# Mutations in a minibinder against an actinomycete inclusion body protein

The surface covered by the binder spanned several strands, helical segments and a proline-rich loop of the target, an inclusion body protein from Actinomycetes. All structures were computed, and each reported effect rested on a model's assessment of the interface rather than on measurement.

Target sequence: MTVTTTASGPPGGLNVTFDRHSRTADGATPAAARRFVFLLDSSIRLNPDAFPICTRETVQAAGVAACPPESVVGSATGSYQDGSQVQAVAVNSQIAGGPGILLAFPTTGLILEQTLERVSPPYQSTYTWAIDELLPPTATPPRDRPGTSRFVITFGAVTHHDGRTVSYLETADPRCAHHFGLWSEFVTGQVVLPTDQTTPTRR

Starting 72-residue minibinder: SLIERAYEGNREALQEFFDRALADFPGDENLLELKDYLFKIISDPDAYIFYLDDFLRWFKIRYKKKFGRDDD

The two are predicted to dock like this:
């Protein structure tokens, strides 16, 4: 897993890209995930209250194109072993009464929910906030659920709020190295925690 | 226990589980949808037990909502 960060918007504003590769030793299709937890450096916080919300109801009924344009807070591309790809749009939303992200896949109609969580022990010394993607139950047996071979997701956006430019993600320490993790659980029960550290690049 | 009886395909146990869950989370659309699906497949033991296991894991995390060590 590789993470890149780019300065965006006001001082300390960031775009953060997680680039995950998954591959079996024999080249078979990777296992599907049950949960991805995107762990953000302890200096990073999110600003969901500065952005418009797109509801799950709107995305289901009319698609992400009906969302307020400024509710878009990221994008993703998933690649499968056969070379096929899916695209997703991330929109700022509310999930179970708290701040969250809807990751919508327009071509399949899939909507994944990501909650914004404060990190608990033992991970809280390195990370403060997490984007927690809990995949819903499915009728497809685990062996028949294909995983992506690569998944690239970028979190970040810039908006105007109360007369100020605000980034969706910001760091208090823009010149320091930042630590990231992608805690991952698969349908096999396997858990992995790849990590990376990077310093923000200029736009 | 309620969960053990639900794994055995006991409809009353499954109904009681969801009655309790929906008392804690009234009108929750995810719980309502997954309840309906579980009752639809309960007569197919292999599909039912597999899905129930995945649902209970998801339910515990979704409604207890902490990453890291659990709070008591």
């Amino acid at each position: 897993m590789t993470v890149t960060t780019t300065a965006s918007g006001p001082p300390g504003g960031l775009n953060v890209t997680f680039d995950r590769h998954s591959r079996t030793a024999d080249g078979a299709t990777p296992a599907a995930a049950r949960r991805f937890v995107f762990l953000l450096d302890s200096s990073i916080r999110l600003n969901p209250d500065a952005f418009p919300i797109c509801t799950r109801e709107t995305v289901q009924a009319a698609g992400v194109a009906a969302c307020p344009p400024e509710s878009v807070v990221g994008s993703a591309t998933g690649s499968y072993q056969d070379g096929s790809q899916v695209q997703a749009v991330a929109v700022n939303s509310q999930i179970a009464g708290g701040p969250g992200i809807l990751l919508a896949f327009p071509t399949t109609g899939l909507i994944l929910e990501q909650t914004l969580e404060r990190v608990s022990p033992p991970y809280q010394s390195t990370y403060t906030w997490a984007i927690d993607e809990l995949l819903p139950p499915t009728a497809t047996p685990p062996r028949d659920r294909p995983g992506t071979s690569r998944f690239v997701i970028t979190f970040g956006a810039v908006t105007h709020h109360d007369g100020r430019t605000v980034s969706y993600l910001e760091t208090a320490d823009p010149r320091c190295a930042h630590h990231f993790g992608l805690w991952s659980e698969f349908v096999t029960g396997q858990v992995v925690l790849p990590t990376d550290q990077t310093t923000p690049t200029r736009r | 226990s309620l969960i053990e009886r639900a794994y055995e395909g006991n409809r009353e146990a499954l109904q009681e589980f969801f009655d309790r869950a929906l008392a804690d989370f009234p009108g929750d659309e995810n719980l309502l949808e997954l309840k309906d699906y579980l009752f639809k497949i309960i007569s197919d033991p292999d599909a039912y037990i597999f899905y129930l296991d995945d649902f209970l894991r998801w339910f515990k995390i979704r409604y207890k909502k902490k990453f890291g060590r659990d709070d008591d």

Each trial altered the current lead, meaning the best binder so far, initially the starting design.

## 1. p.Asn30Phe and p.Lys65Glu

Binder Asn30, in helix 3, grazed target Glu113, while Lys65, in helix 4, grazed target Ile95, Ala96 and Glu117. The model suggested that p.Asn30Phe with p.Lys65Glu hindered recognition of the target, and the starting design was retained. No reliable pose emerged, so repulsion between the new glutamate and target Glu117 remained conjecture.

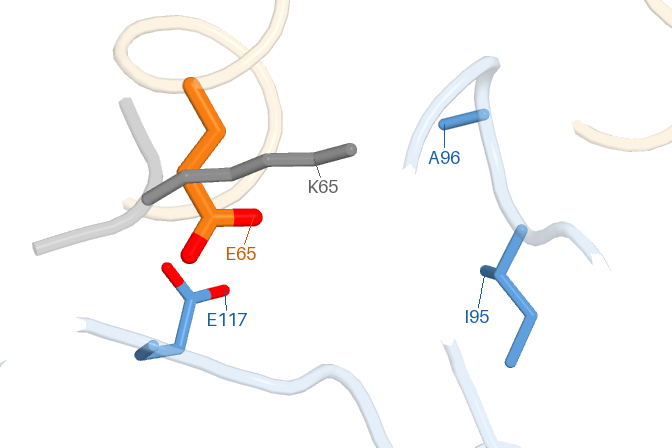
Mutation p.Lys65Glu is overlaid on the earlier pose, with the old side chain gray, the new one orange, and target Ile95, Ala96 and Glu117 blue. Dashes in these pictures mark polar contacts in a single prediction; a bond that most other predictions lack is treated as absent in the text.

## 2. p.Asn30Asp and p.Glu33Ile

Binder Asn30 lightly touched target Glu113, and Glu33, also in helix 3, had no consistent partner. With p.Asn30Asp and p.Glu33Ile engineered in, the binder was predicted to be a far tighter partner and became the current lead. The pose shifted, and Asp30 formed a salt bridge with target Arg56 despite lying near target Glu113. Binder Lys65 gained hydrogen bonds to target Thr115 and Asp132, while binder Phe67 lost contacts. Ile33 found no steady partner, making the salt bridge a plausible but unproven cause.

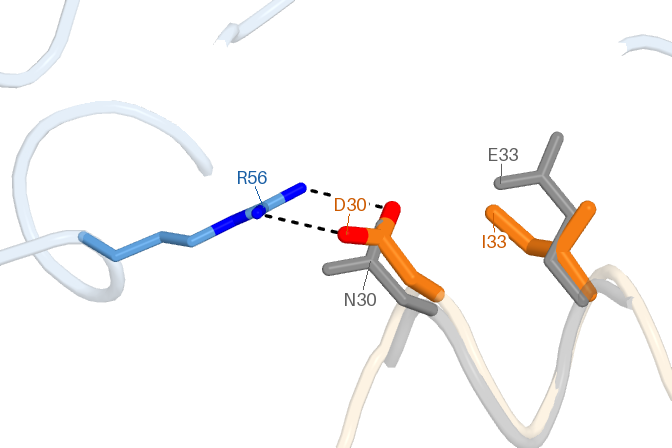
Mutations p.Asn30Asp and p.Glu33Ile appear with target Arg56, the old binder overlaid on the new pose.

## 3. p.Phe55Trp and p.Arg57Gln

In binder helix 4, Phe55 brushed target Pro137, while Arg57 lay against the like-charged target Arg34 and paired with target Glu185. When modeled, p.Phe55Trp with p.Arg57Gln appeared to impair binding, and neither was kept. Trp55 still only brushed the proline, and Gln57 hydrogen-bonded to target Arg34. The lost salt bridge or the bulkier ring may have been responsible.

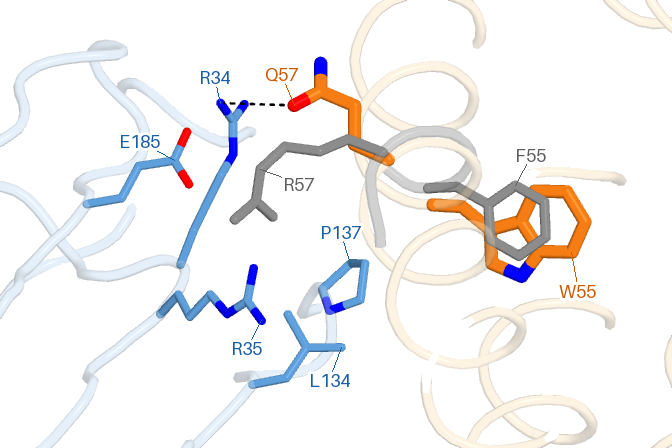
Mutations p.Arg57Gln and p.Phe55Trp are shown with target Arg34, Pro137 and Glu185.

## 4. p.Phe50Glu and p.Asp71Leu

Binder Phe50, in helix 4, rested on target Pro142 and Arg143, whereas Asp71, in the binder's terminal loop, made no lasting contact. Together, p.Phe50Glu and p.Asp71Leu boosted predicted binding and were carried forward. Glu50 formed a salt bridge with target Arg143, and Leu71 remained unengaged. Charge pairing probably suited this site better than aromatic packing, although the mutations were not separated.

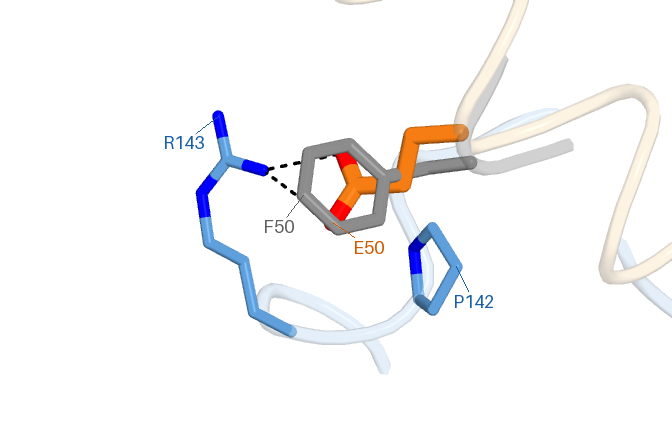
Mutation p.Phe50Glu is shown with target Pro142 and Arg143.

## 5. p.Asp28Asn and p.Asp54Tyr

Binder loop residue Asp28 paired with target Arg56 near target Glu113. Asp54, in helix 4, touched target Pro142 and formed a salt bridge with target Arg145. The prediction was that p.Asp28Asn with p.Asp54Tyr weakened binding, so the current lead stood. Asn28 had no steady contact, while Tyr54 lay against target Pro137, Pro142 and Val187 and hydrogen-bonded to target Arg145. Extra packing apparently failed to replace the lost charge pairs.

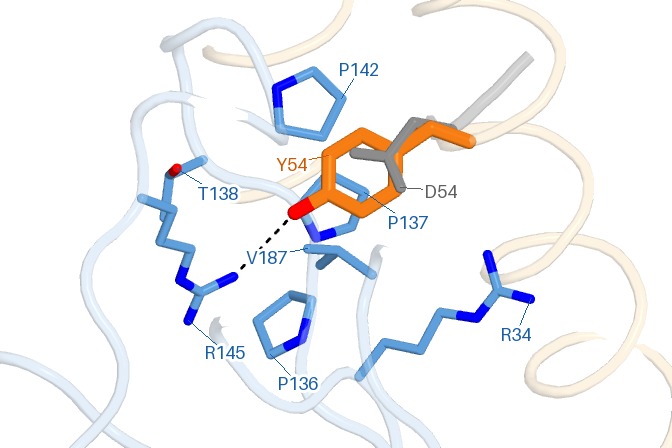
Mutation p.Asp54Tyr is shown with target Arg34, Pro137, Pro142, Arg145 and Val187.

## 6. p.Glu29Arg and p.Arg62Lys

Binder Glu29, in helix 3, met target Gln60 through packing and a backbone hydrogen bond. Arg62, in helix 4, paired with target Glu113 but sat near target Arg56. The model suggested that p.Glu29Arg with p.Arg62Lys enhanced recognition, and both entered the current lead. Arg29 still touched target Gln60, while Lys62 only skimmed target Glu113 and Leu134. Reduced repulsion from target Arg56 may have outweighed the lost salt bridge.

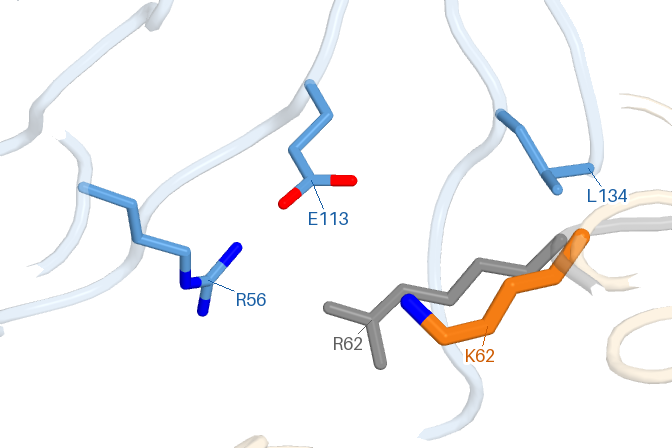
Mutation p.Arg62Lys is shown with target Arg56, Glu113 and Leu134.

## 7. p.Arg57Asp and p.Ile61Trp

In binder helix 4, Arg57 lay against target Arg34, and Ile61 against target Arg35 and Leu134. With p.Arg57Asp and p.Ile61Trp built in, the binder was expected to be a looser partner, and both were dropped. Asp57 formed a salt bridge with target Arg34, and Trp61 kept the isoleucine's partners. These seemingly favorable contacts did not explain the decline.

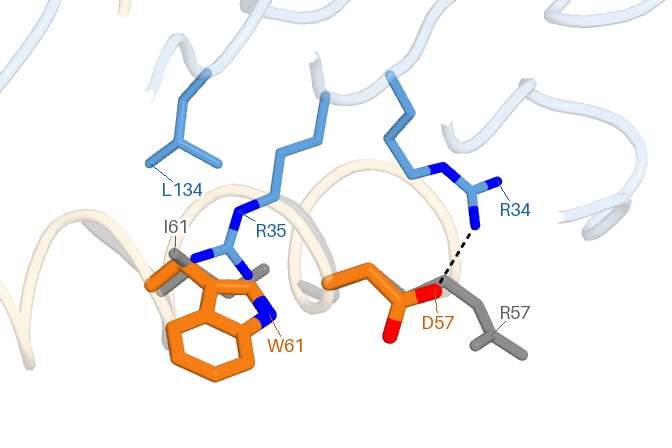
Mutations p.Ile61Trp and p.Arg57Asp are shown with target Arg34, Arg35 and Leu134.

## 8. p.Leu34Asp and p.Tyr37His

In binder helix 3, Leu34 covered target Pro137, and Tyr37 covered target Ala139 and Thr140. As modeled, p.Leu34Asp with p.Tyr37His appeared to impair binding severely, leaving the current lead in place. Asp34 made no stable contact, while His37 touched target Ala139 and hydrogen-bonded to its backbone. Binder Asp30 lost its salt bridge to target Arg56, and binder Tyr51 its hydrogen bond to target Thr138. Greater polarity against this largely nonpolar loop may have unsettled the wider interface.

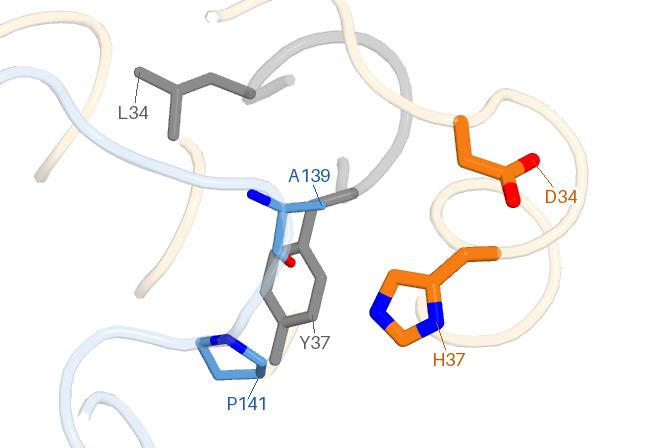
Mutations p.Tyr37His and p.Leu34Asp appear with target Ala139 and Pro141, the old binder overlaid on the new pose.

## 9. p.Arg29Glu and p.Trp58Tyr

Binder Arg29 touched target Gln60, and Trp58, in helix 4, lay across target Leu134, Pro136 and Pro137. In essence, p.Arg29Glu with p.Trp58Tyr left predicted binding as it was, and neither was adopted. Glu29 added a hydrogen bond to target Gln60. Tyr58 kept the tryptophan's partners and reached target Leu135, suggesting that either ring could cover this patch.

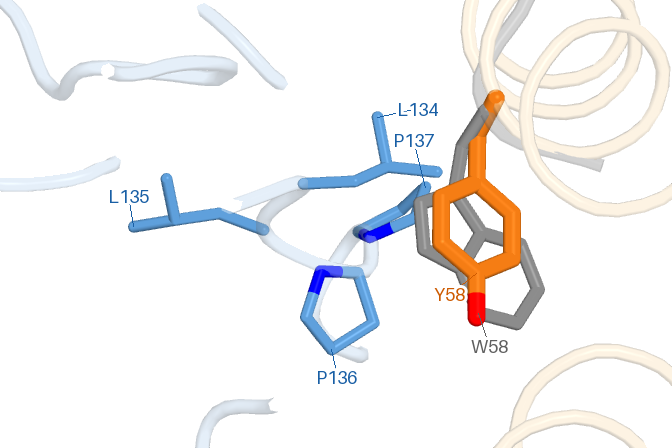
Mutation p.Trp58Tyr is shown with target Leu134, Leu135, Pro136 and Pro137.

## 10. p.Arg29Glu and p.Leu34Pro

In binder helix 3, Arg29 rested on target Gln60 and Leu34 on target Pro137. The computed estimate was that p.Arg29Glu with p.Leu34Pro strengthened binding, and the variant became the current lead. Glu29 stayed against the glutamine and Pro34 only grazed target Pro137, but binder Ile33 now met target Thr138 and Ala139. Proline, which often bends helices, may have repositioned its neighbor. The neutral trial 9, which shared p.Arg29Glu, hinted at a role for proline without isolating it.

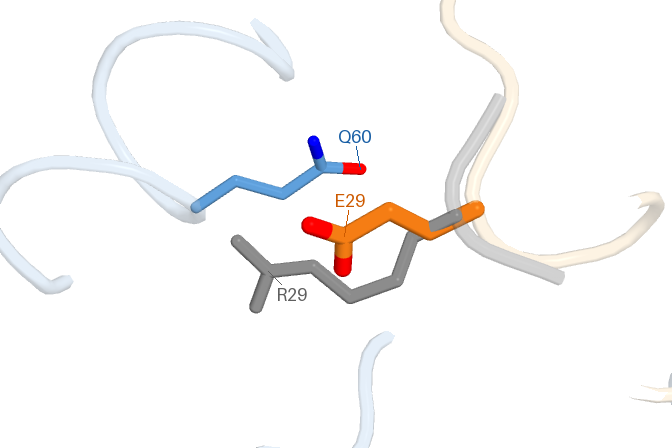
Mutation p.Arg29Glu is shown with target Gln60.

## 11. p.Tyr37Phe and p.Lys66Arg

Binder Tyr37 contacted target Ala139 and Thr140, and Lys66, in helix 4, contacted target Ala96. The model suggested that p.Tyr37Phe with p.Lys66Arg did not appreciably affect recognition, so the current lead was retained. Both replacements preserved those contacts, and Phe37 also reached target Pro141. The tyrosine hydroxyl therefore seemed dispensable.

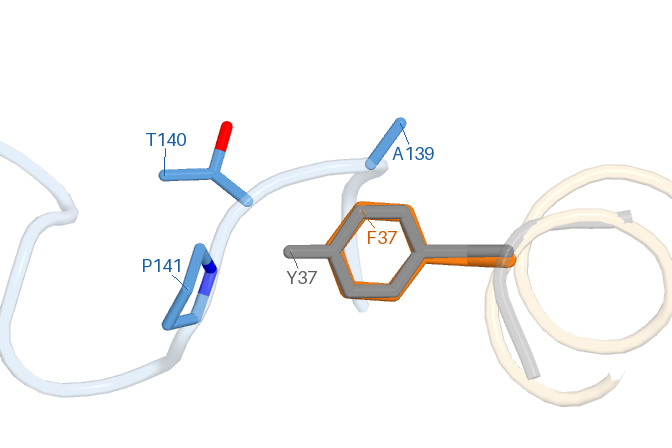
Mutation p.Tyr37Phe is shown with target Ala139, Thr140 and Pro141.

## 12. p.Lys60Arg and p.Lys64Arg

Neither Lys60 nor Lys64, both in binder helix 4, consistently touched the target. With p.Lys60Arg and p.Lys64Arg introduced, the binder was predicted to be an essentially unchanged partner, and the lysines stayed. The arginines were equally unengaged, as might be expected of charge-preserving exchanges outside the interface.

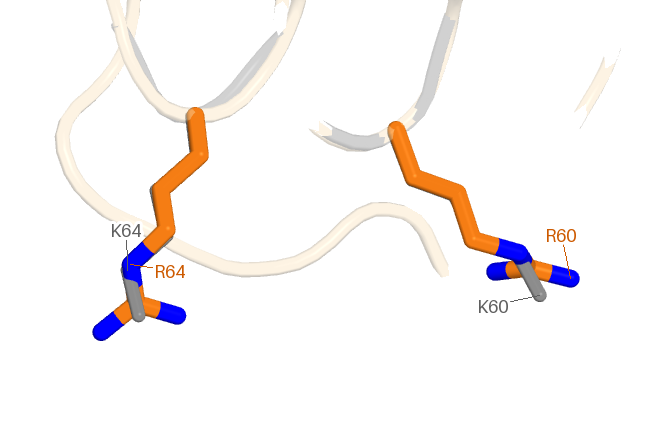
Mutations p.Lys60Arg and p.Lys64Arg are shown, with no target residue near enough to draw.

## 13. p.Asp28Asn and p.Arg57Ile

Binder Asp28 by now had no regular partner, and Arg57 remained near target Arg34. In the model, p.Asp28Asn with p.Arg57Ile appeared to leave binding largely unaffected, and neither was carried forward. Asn28 touched target Arg56 and hydrogen-bonded to target Glu113, which also paired with binder Lys62. Ile57 rested on target Arg34. The contacts did not explain the lack of gain, but tolerance of Asn28 here cast suspicion on Tyr54 in trial 5, albeit in a different background.

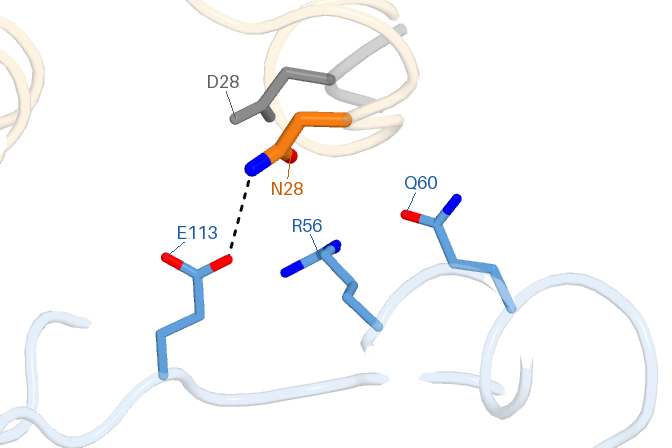
Mutation p.Asp28Asn is shown with target Arg56, Gln60 and Glu113.

## 14. p.Glu29Asn and p.Lys62Met

Binder Glu29 lay against target Gln60, while Lys62 made glancing contact with target Glu113 and Leu134. Combined, p.Glu29Asn and p.Lys62Met sharply reduced predicted binding and were discarded. Asn29 kept the glutamine contact and Met62 settled on target Leu134, but binder Ile33 lost target Thr138 and Ala139. Removing a positive charge near target Glu113 may have mattered, as may a disturbance of helix 3.

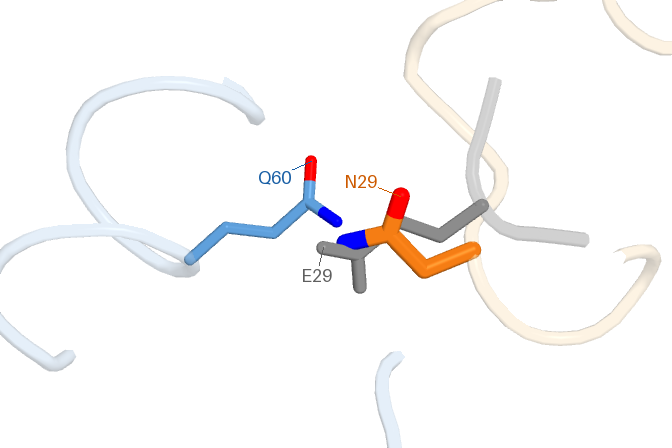
Mutation p.Glu29Asn is shown with target Gln60.

## 15. p.Asp54Ser and p.Arg57Ala

Binder Asp54 formed salt bridges with target Arg34 and Arg145 and touched target Pro142, while Arg57 sat near target Arg34. The expectation from modeling was that p.Asp54Ser with p.Arg57Ala weakened binding, and the current lead stood. Ser54 retained only the proline contact, and Ala57 scarcely reached target Arg34. Loss of the salt bridges was the likeliest cause, although it was not tested alone.

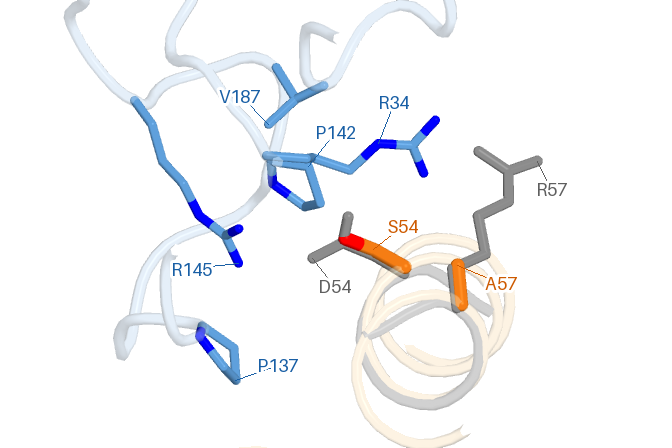
Mutations p.Asp54Ser and p.Arg57Ala are shown with target Arg34, Pro142 and Arg145.

## The best design and the target's preferences

The best design came from trial 10 and was predicted to bind far better than the start, with a confidently modeled interface. It carried p.Asn30Asp, p.Glu33Ile, p.Leu34Pro, p.Phe50Glu, p.Arg62Lys and p.Asp71Leu, position 29 having returned to glutamate.

Final sequence: SLIERAYEGNREALQEFFDRALADFPGDEDLLIPKDYLFKIISDPDAYIEYLDDFLRWFKIKYKKKFGRDLD

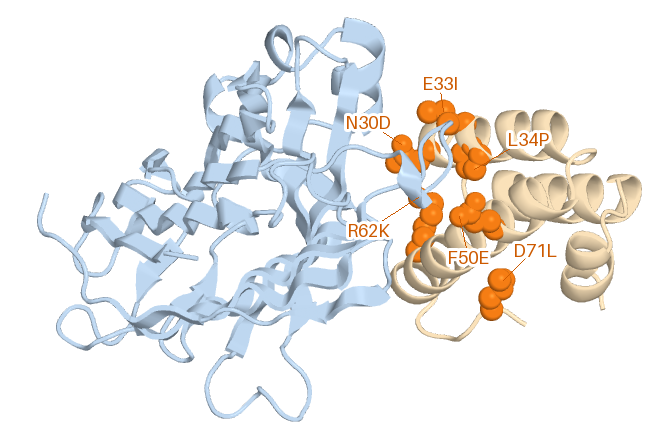
The final complex is shown with the target pale blue, the binder pale orange, and side chains differing from the start as orange spheres.

Because mutations came in pairs, preferences at single positions remained inferences. The predictions favored acidic binder residues at 30, 50 and 54, facing target Arg56, Arg143 and the Arg34/Arg145 pair, respectively. Along target Leu134 to Thr140, they favored nonpolar or aromatic side chains, supplied by binder Ile33, Tyr37, Tyr51, Phe55, Trp58 and Ile61, with phenylalanine tolerated at 37 and tyrosine at 58. The favored binder also had proline at 34, lysine at 62 near target Glu113, and lysine at 65 against target Thr115 and Asp132.

The predictions argued against pairs of mutations that put an acid at binder position 34 or 65, removed the charge at 54 or 62, or introduced larger aromatic side chains at 30, 55 or 61.